Client: My target is a YCII-related domain-containing protein from Mucorales, possibly just one domain of it, and I have a 79-residue minibinder.

Target sequence: MNALRSIQLLNRYQSRVYSTQGKNLFLVIVHDYKDKDALQRRLNAREKHLERAKQSLHSGVIQSGGPLLDSHEGGKMVGSALVVQASSEAEVHQLIKDDPYIEGKVWEKWEIYPYKLALKADKA

Starting binder: EEEEEEEEERREQMKEAFRILVRRLLRVVYEEKGEDAADEAEEFFASFKVESDESFEESYQEAQAYMQRVLPDVPFLFW

Backbone model:
Amino acid sequence: MNALRSIQLLNRYQSRVYSTQGKNLFLVIVHDYKDKDALQRRLNAREKHLERAKQSLHSGVIQSGGPLLDSHEGGKMVGSALVVQASSEAEVHQLIKDDPYIEGKVWEKWEIYPYKLALKADKA
Amino acid sequence: EEEEEEEEERREQMKEAFRILVRRLLRVVYEEKGEDAADEAEEFFASFKVESDESFEESYQEAQAYMQRVLPDVPFLFW
């Protein structure tokens, strides 16, 4: 098999990967309520939030996520960062609005940025 | 009296939510480090006295620091 044929096969594989990108990625920055009762409300809603998040991770709706902290040394949670797969920004807004942390008044507001993954670490 | 009853109920919900969190943390410690580590963690968490909003926040942060210390490679569990 010559080099030209190998390049054609690689392009076909890359095209298959890109054709499965029928949905886009979005980076979502969520900001928490900051009042003294917010932590209790978070814990009250946490079990429902975890259940939905696990389902979303399995379905691929959430690609990655975690809390934003105000410090690494005993820091408090101040928000969340999520990478979400969705067909549109409007769909992302709805996904966030349906989260138990919205009803529970844990998440106050959020920002959505179109996103592409360029680098990912292979291991720690 | 009604106001006191509501505050007591809120504190009990807070304590229960914290127990649920601790139960999940202990399961992860057991899965990652085994029974001896889980027993040690359980003893540590048992020392917490979650009686007020201030002690709740302190206990939550101490639990967070503890887990980061004993399981530094496990994804953050407090989200």
């Amino acid at each position: 098999m010559n080099a030209l044929r190998s390049i054609q096969l690689l392009n076909r594989y890359q095209s298959r990967v890109y054709s499965t990108q029928g949905k886009n990625l979005f980076l979502v920055i969520v900001h928490d309520y900051k009042d003294k009762d917010a932590l209790q409300r978070r814990l009250n809603a946490r079990e429902k939030h975890l259940e939905r998040a696990k389902q979303s991770l399995h379905s691929g709706v959430i690609q990655s996520g975690g809390p934003l902290l105000d410090s690494h040394e005993g820091g408090k949670m101040v928000g969340s960062a999520l990478v979400v797969q969705a067909s549109s920004e409007a769909e992302v807004h709805q996904l966030i609005k349906d989260d138990p942390y919205i009803e529970g008044k844990v998440w106050e507001k959020w920002e959505i940025y179109p996103y592409k993954l360029a680098l990912k670490a292979d291991k720690a | 009296e009604e106001e006191e009853e509501e505050e007591e109920e809120r504190r009990e919900q807070m304590k229960e939510a914290f127990r649920i969190l601790v139960r999940r943390l202990l399961r992860v410690v057991y899965e990652e480090k085994g029974e001896d580590a889980a027993d040690e963690a359980e003893e540590f968490f048992a020392s917490f006295k979650v009686e007020s909003d201030e002690s709740f926040e302190e206990s939550y942060q101490e639990a967070q620091a503890y887990m980061q210390r004993v399981l530094p490679d496990v994804p953050f569990l407090f989200w």

What does the site look like?

Consultant: It centres on a helical stretch of the target, where Leu39, Leu43 and Leu50 lie among polar residues such as Gln40, Arg46 and Glu47. Strand residues around Pro67 and a loop from Gly74 to Met77 complete it. The binder approaches with helices 1 and 3 and its C-terminal tail. All structures here are computed, as is every verdict on whether binding strengthens, weakens or holds.

Client: Call the best binder at any point the reference. Does E57Q give better predicted affinity than the starting one?

Consultant: No, about equal. Glu57, on binder helix 3, forms a salt bridge with target Lys76, whereas neutral Gln57 only grazes Lys76 and Leu39. Binder Gln61 gains a hydrogen bond to the backbone of target Gly74, which may compensate. The reference stands.

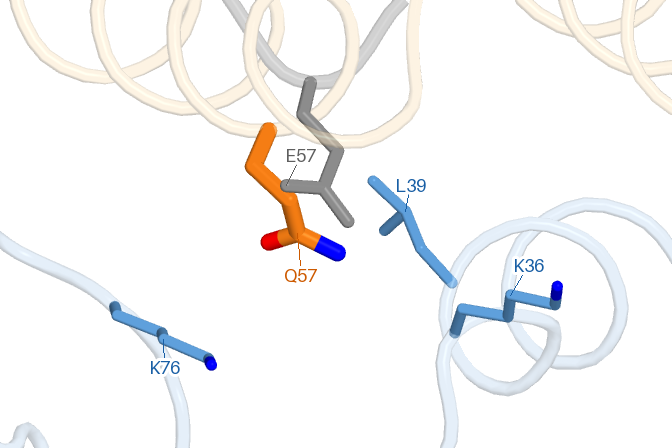
E57Q beside target Lys36, Leu39 and Lys76, with the old side chain gray, the new one orange and target residues blue, as in every close-up. Here and below, any dashes link polar atoms that lie close in one sampled model; the text goes by what most predictions agree on, which may be fewer bonds.

Client: Does the F78W mutant show enhanced affinity in the predictions?

Consultant: Yes, greatly enhanced. In the binder's tail, Phe78 only brushes target Arg42, Arg46 and Met77. The larger tryptophan ring settles against Met77, whose flexible, sulfur-containing side chain suits aromatic partners. Binder Leu21 also gains contact with target Arg46, so some benefit may be indirect. This mutant becomes the reference.

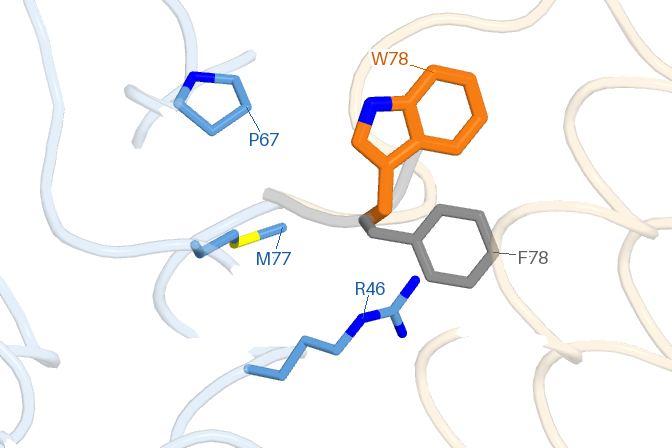
F78W with target Arg46, Pro67 and Met77.

Client: Describe the change in predicted affinity from I20P/D53P/F56L/Y60H.

Consultant: It rises. On binder helix 3, Leu56 keeps phenylalanine's contacts with target Leu39, Gln40 and Leu43 using less bulk. His60 lies against target Leu39 and Met77, where tyrosine met Leu39 and Leu43. Pro53 rests on target Lys36 as aspartate did, and on helix 1 Pro20 skims target Glu47, where isoleucine had no stable partner. Helix 3 may fit more closely, but no single mutation can take the credit. All four carry forward.

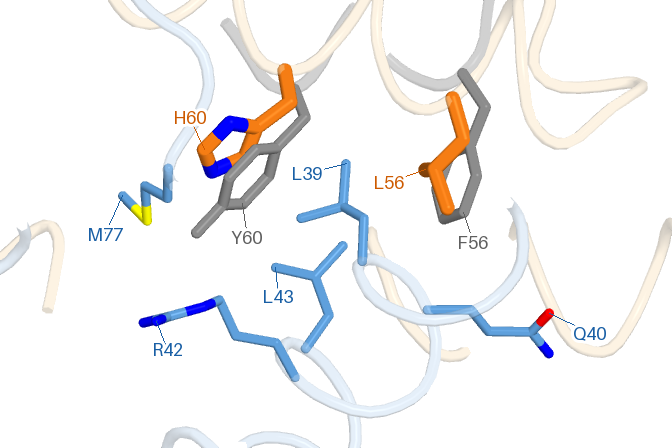
Y60H and F56L with target Leu39, Gln40, Arg42, Leu43 and Met77.

Client: Is A17S predicted to give better affinity than this reference?

Consultant: No, about equal. Ala17, on binder helix 1, lightly touches target Gln40, Leu43 and Asn44. Serine adds hydrogen bonds to Gln40 and Asn44, but these may merely replace bonds to water. Alanine stays.

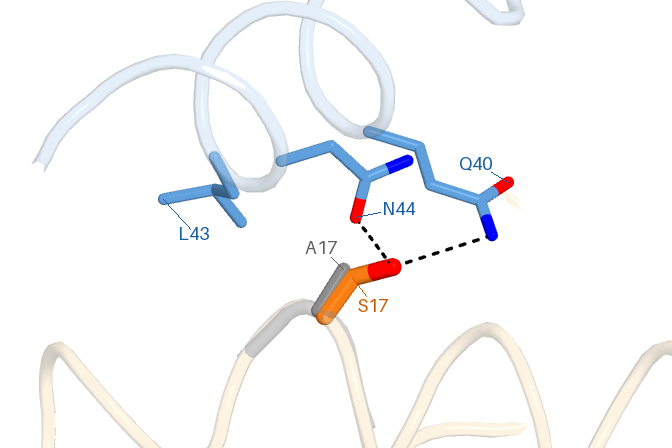
A17S with target Gln40, Leu43 and Asn44.

Client: Does R10S/Q13L/R24Y/L77I show enhanced predicted affinity?

Consultant: No, sharply diminished, and the contacts hardly explain it. Binder position 10 has no lasting partner either way, and position 13 still only grazes target Gln40. Tyr24 trades arginine's proximity to target Lys54 for a faint touch on Arg46. In the tail, Ile77 keeps leucine's backbone hydrogen bond to target Arg46 and its contact with Leu50. None is kept.

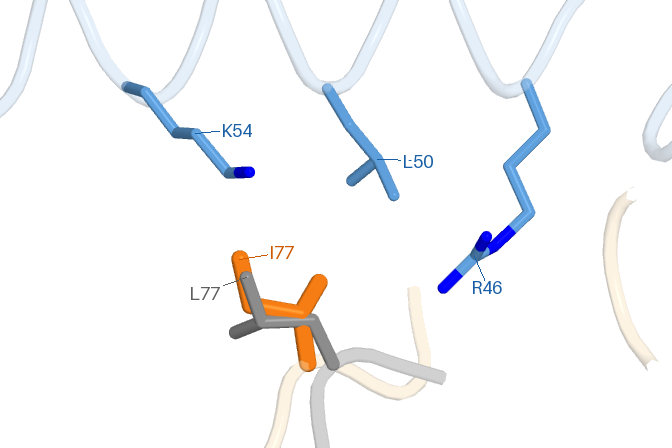
L77I with target Arg46, Leu50 and Lys54.

Client: What happens to predicted affinity with L56N?

Consultant: It falls steeply. Binder Leu56 nestles against target Leu39, Gln40 and Leu43, and with asparagine the model cannot place the binder reliably. A polar amide is probably a poor partner for those two leucines. Leucine stays.

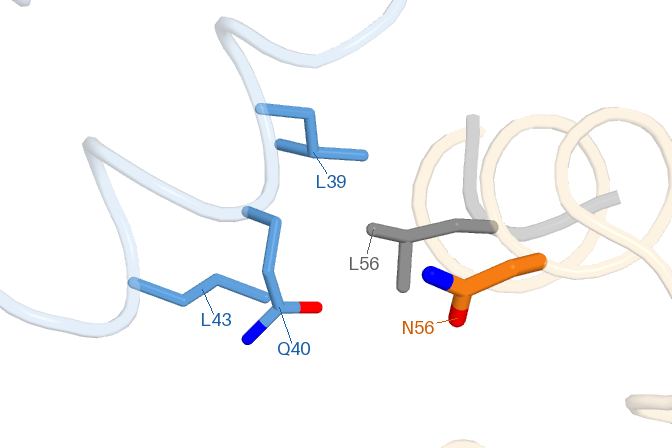
L56N with target Leu39, Gln40 and Leu43.

Client: Does Q61S give better computed affinity?

Consultant: No, about the same. Gln61, on binder helix 3, lies against target Gly74. Serine keeps that contact and adds a hydrogen bond to the glycine's backbone. This loop seems to accept either polar side chain, and the reference is unchanged.

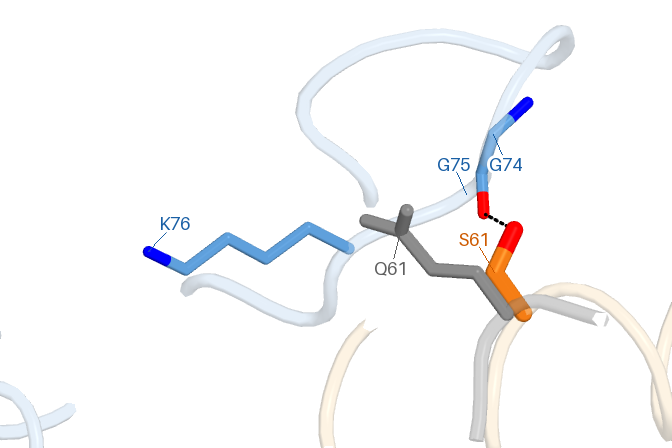
Q61S with target Gly74, Gly75 and Lys76.

Client: Is affinity expected to be enhanced in the R24P/E57D mutant?

Consultant: No, greatly diminished, with no dependable binding arrangement. In the reference, binder Arg24 sits near target Lys54, and binder Glu57 rests on target Leu39 and Lys76. Proline may disrupt helix 1, and aspartate has less reach, but this mutant cannot separate the effects. Both are dropped.

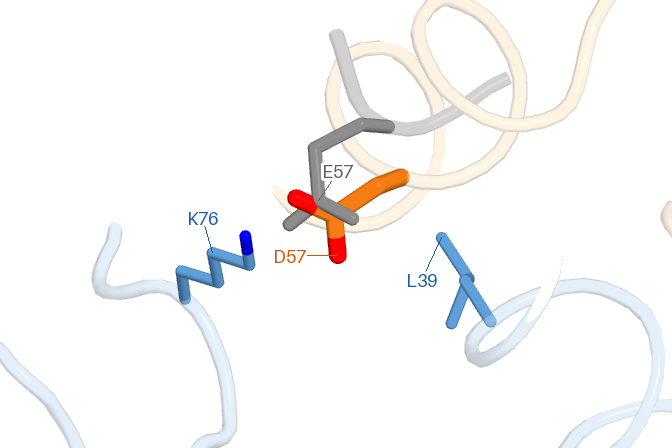
E57D, with the mutant laid onto the earlier design's pose, beside target Leu39 and Lys76.

Client: How does predicted affinity change with R10Q/L56F?

Consultant: It drops a long way, and the binder's placement becomes uncertain. Binder Arg10 has no steady partner to lose, while Leu56 meets target Leu39, Gln40 and Leu43. Yet phenylalanine made those same contacts in the starting design. It may fit less well among its new neighbours, or Arg10 may matter indirectly. The reference holds.

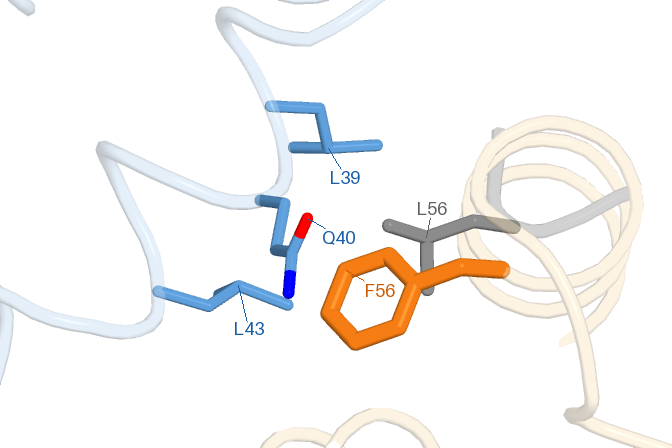
L56F with target Leu39, Gln40 and Leu43.

Client: Would A17E/W78Y give better affinity, according to the predictions?

Consultant: No, much poorer, with no trustworthy model of the complex. Glutamate puts bulk and charge where binder Ala17 just touches target Gln40, Leu43 and Asn44. Tyrosine brings a hydroxyl to the ring position that meets target Met77. Either could be responsible, and neither is kept.

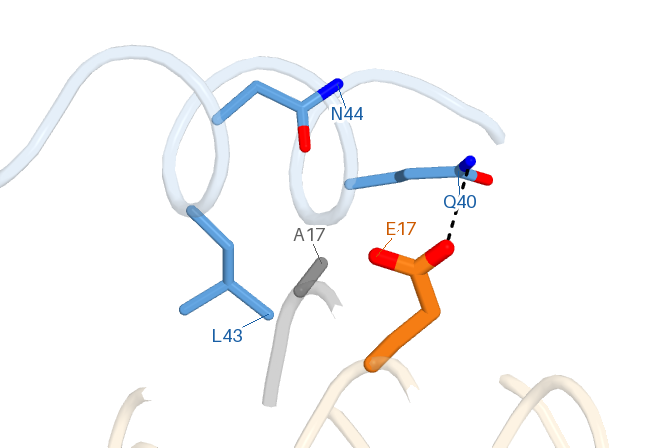
A17E with target Gln40, Leu43 and Asn44.

Client: Does Q13I show enhanced predicted affinity?

Consultant: No, diminished. Binder Gln13 only skims target Gln40, while isoleucine presses against it, and binder Ala17 and Leu21 gain contacts too. Those additions don't explain a loss. Perhaps isoleucine, which branches close to the backbone, sits awkwardly in helix 1. Glutamine stays.

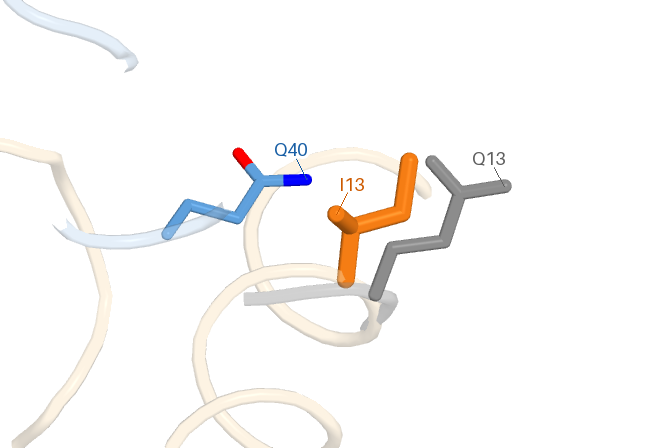
Q13I with target Gln40.

Client: And the predicted change from Q13L?

Consultant: Affinity is expected to hold steady. Leucine grazes target Gln40 just as glutamine does, so hydrophobicity alone seems neither to help nor hurt here. That also makes Q13L an unlikely sole cause of the loss in R10S/Q13L/R24Y/L77I. The reference remains.

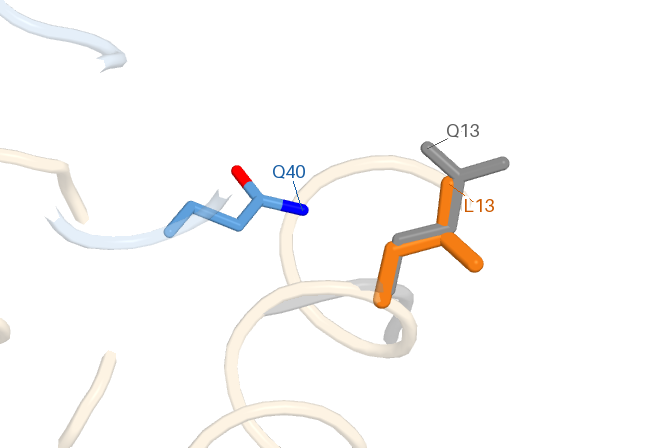
Q13L with target Gln40.

Client: Does P20G give better modelled affinity?

Consultant: No, poorer. Binder Pro20 lightly touches target Glu47, and glycine has no stable contact. So small a difference explains little; glycine's flexibility may loosen this part of helix 1. Proline stays.

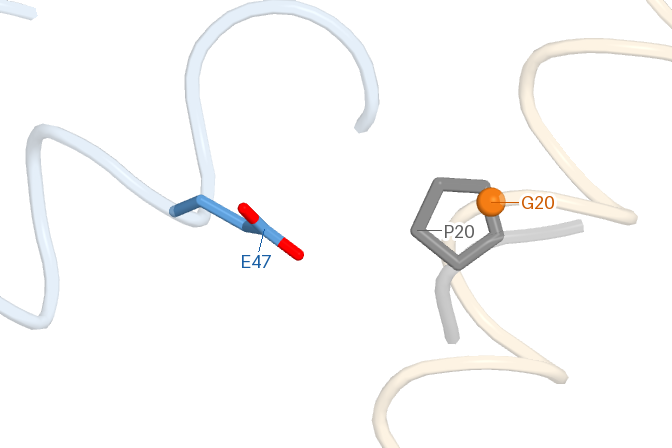
P20G with target Glu47.

Client: Does R24D/W78F show enhanced affinity by prediction?

Consultant: Yes, enhanced. Binder Arg24 holds a positive charge near target Lys54. Aspartate removes that repulsion and forms a salt bridge with target Arg46, although it lies near the negative Glu47. Phe78 now rests on target Met77 as tryptophan did, and binder Leu21 gains contact with target Leu43 and Arg46. The charge reversal is a plausible cause, though it isn't tested alone. Both mutations enter the reference, restoring the original residue at 78.

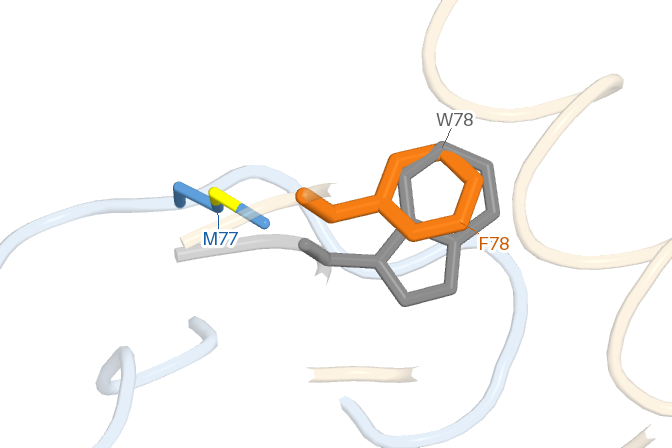
W78F with target Met77.

Client: Describe the predicted change in affinity from A17M/L77E.

Consultant: It falls sharply. The binder moves to a different position, with its Met17 against target Arg16, Val17 and Thr20, away from the original site. Binder Glu77 loses leucine's backbone hydrogen bond to target Arg46 and finds no steady partner. Crowding at 17 or charge in the hydrophobic tail could each be to blame. Neither carries forward.

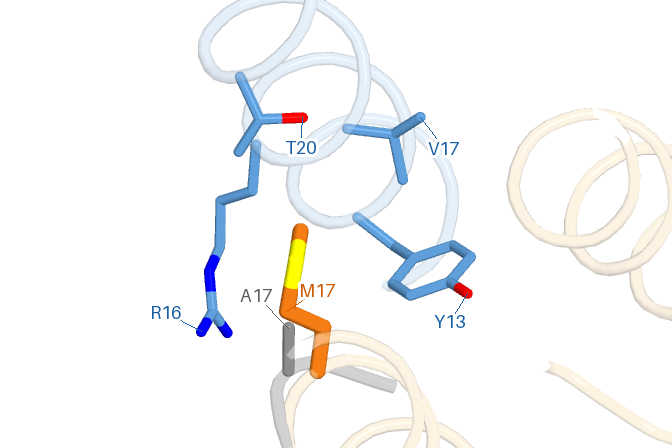
A17M, with the old binder laid onto the new pose, beside target Tyr13, Arg16, Val17 and Thr20.

Client: Is R23Y/L56Y/F76Q/F78L predicted to give better affinity?

Consultant: No, far poorer, and no convincing complex emerges. Tyrosine cannot keep binder Arg23's salt bridge to target Glu47, and at 56 it is bulkier and more polar than the leucine against target Leu39 and Leu43. The tail also loses the rings of Phe76, which covers target Leu50, Ala53 and Lys54, and Phe78, which meets target Met77. The blame cannot be divided, and the reference stands.

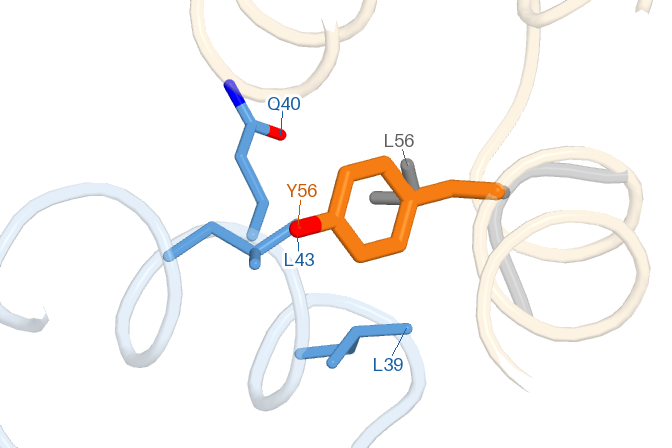
L56Y, with the mutant laid onto the earlier design's pose, beside target Leu39, Gln40 and Leu43.

Client: Does E57D alone show enhanced predicted affinity?

Consultant: No, diminished. Binder Glu57 lies along target Leu39 and Lys76. The shorter aspartate makes a salt bridge with Lys76 but leaves Leu39, and binder Phe76 shifts from target Leu50 toward Pro67 and Leu69. Since glutamine was tolerated in the starting design, length may matter more here than a salt bridge. Glutamate stays.

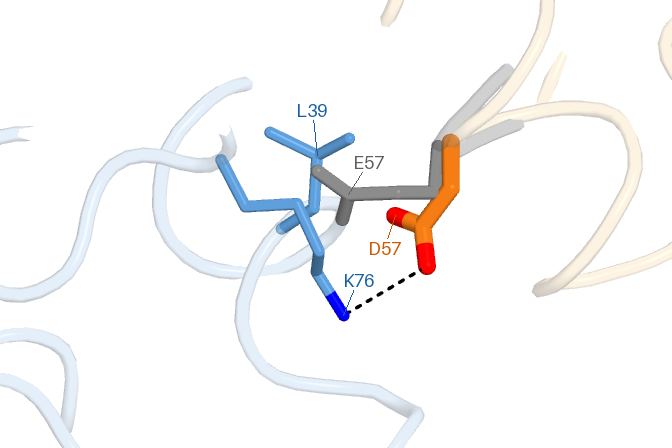
E57D with target Leu39 and Lys76.

Client: What does L56I/E57K do to predicted affinity?

Consultant: It falls heavily. Binder Ile56 keeps target Leu39 but loses leucine's contacts with Gln40 and Leu43. Binder Lys57 still touches Leu39, but brings a positive charge near target Lys76. Binder His60 and Gln61 also lose their hold on the target's Gly74 to Met77 loop. Shape and repulsion may both contribute, and neither mutation is kept.

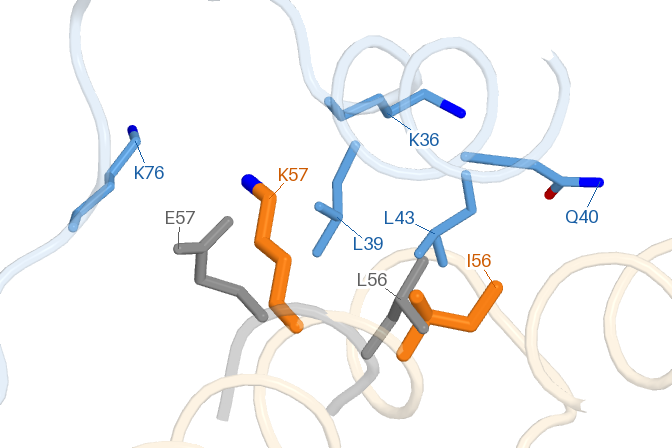
L56I/E57K with target Lys36, Leu39, Gln40, Leu43 and Lys76.

Client: Which design comes out best overall?

Consultant: The reference established by R24D/W78F, which differs from the start by I20P/R24D/D53P/F56L/Y60H. It is predicted to bind far better than the starting binder, with a confidently modelled interface.

Final binder: EEEEEEEEERREQMKEAFRPLVRDLLRVVYEEKGEDAADEAEEFFASFKVESPESLEESHQEAQAYMQRVLPDVPFLFW

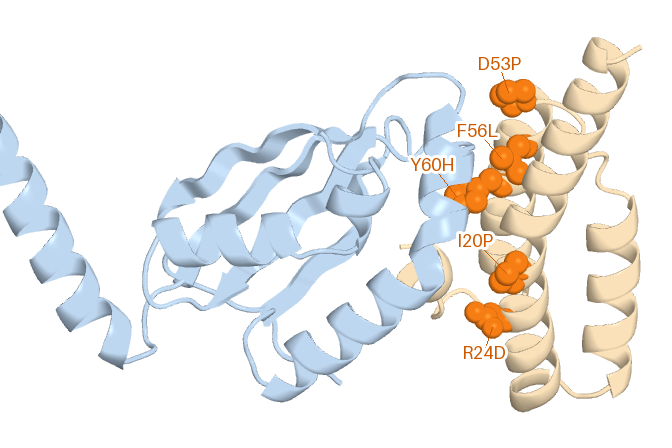
The whole final complex, with the target pale blue, the binder pale orange and side chains that differ from the start as orange spheres.

Client: So what does this target want from a binder?

Consultant: On binder helix 3, the predictions favor leucine at 56 against target Leu39, Gln40 and Leu43. Every mutant replacing it fares much worse, though only asparagine is tested alone. Beside it, they favor glutamate's reach at 57, with His60 on target Leu39 and Met77, and polar residues at 61 and 64 facing target Gly74 and Gly75.

In the binder's tail, they favor hydrophobic residues: Phe76 over target Leu50, Leu77 with its backbone bonded to target Arg46, and phenylalanine or tryptophan at 78 against target Met77. Binder Trp79, never varied, lies among target His49, Ala53 and Pro67, with backbone hydrogen bonds to target Arg42 and Tyr101.

On helix 1, they favor a small residue at 17, Leu21 against target Leu43, and complementary charges, with binder Arg23 meeting target Glu47 and binder Asp24 meeting target Arg46.

They argue against binder Asn56, Asp57, Ile13 and Gly20 and, less certainly because other mutations accompany them, against bulk at 17, lysine at 57 and a charged or polar replacement in the tail. An added hydrogen bond or salt bridge does not by itself promise better predicted affinity.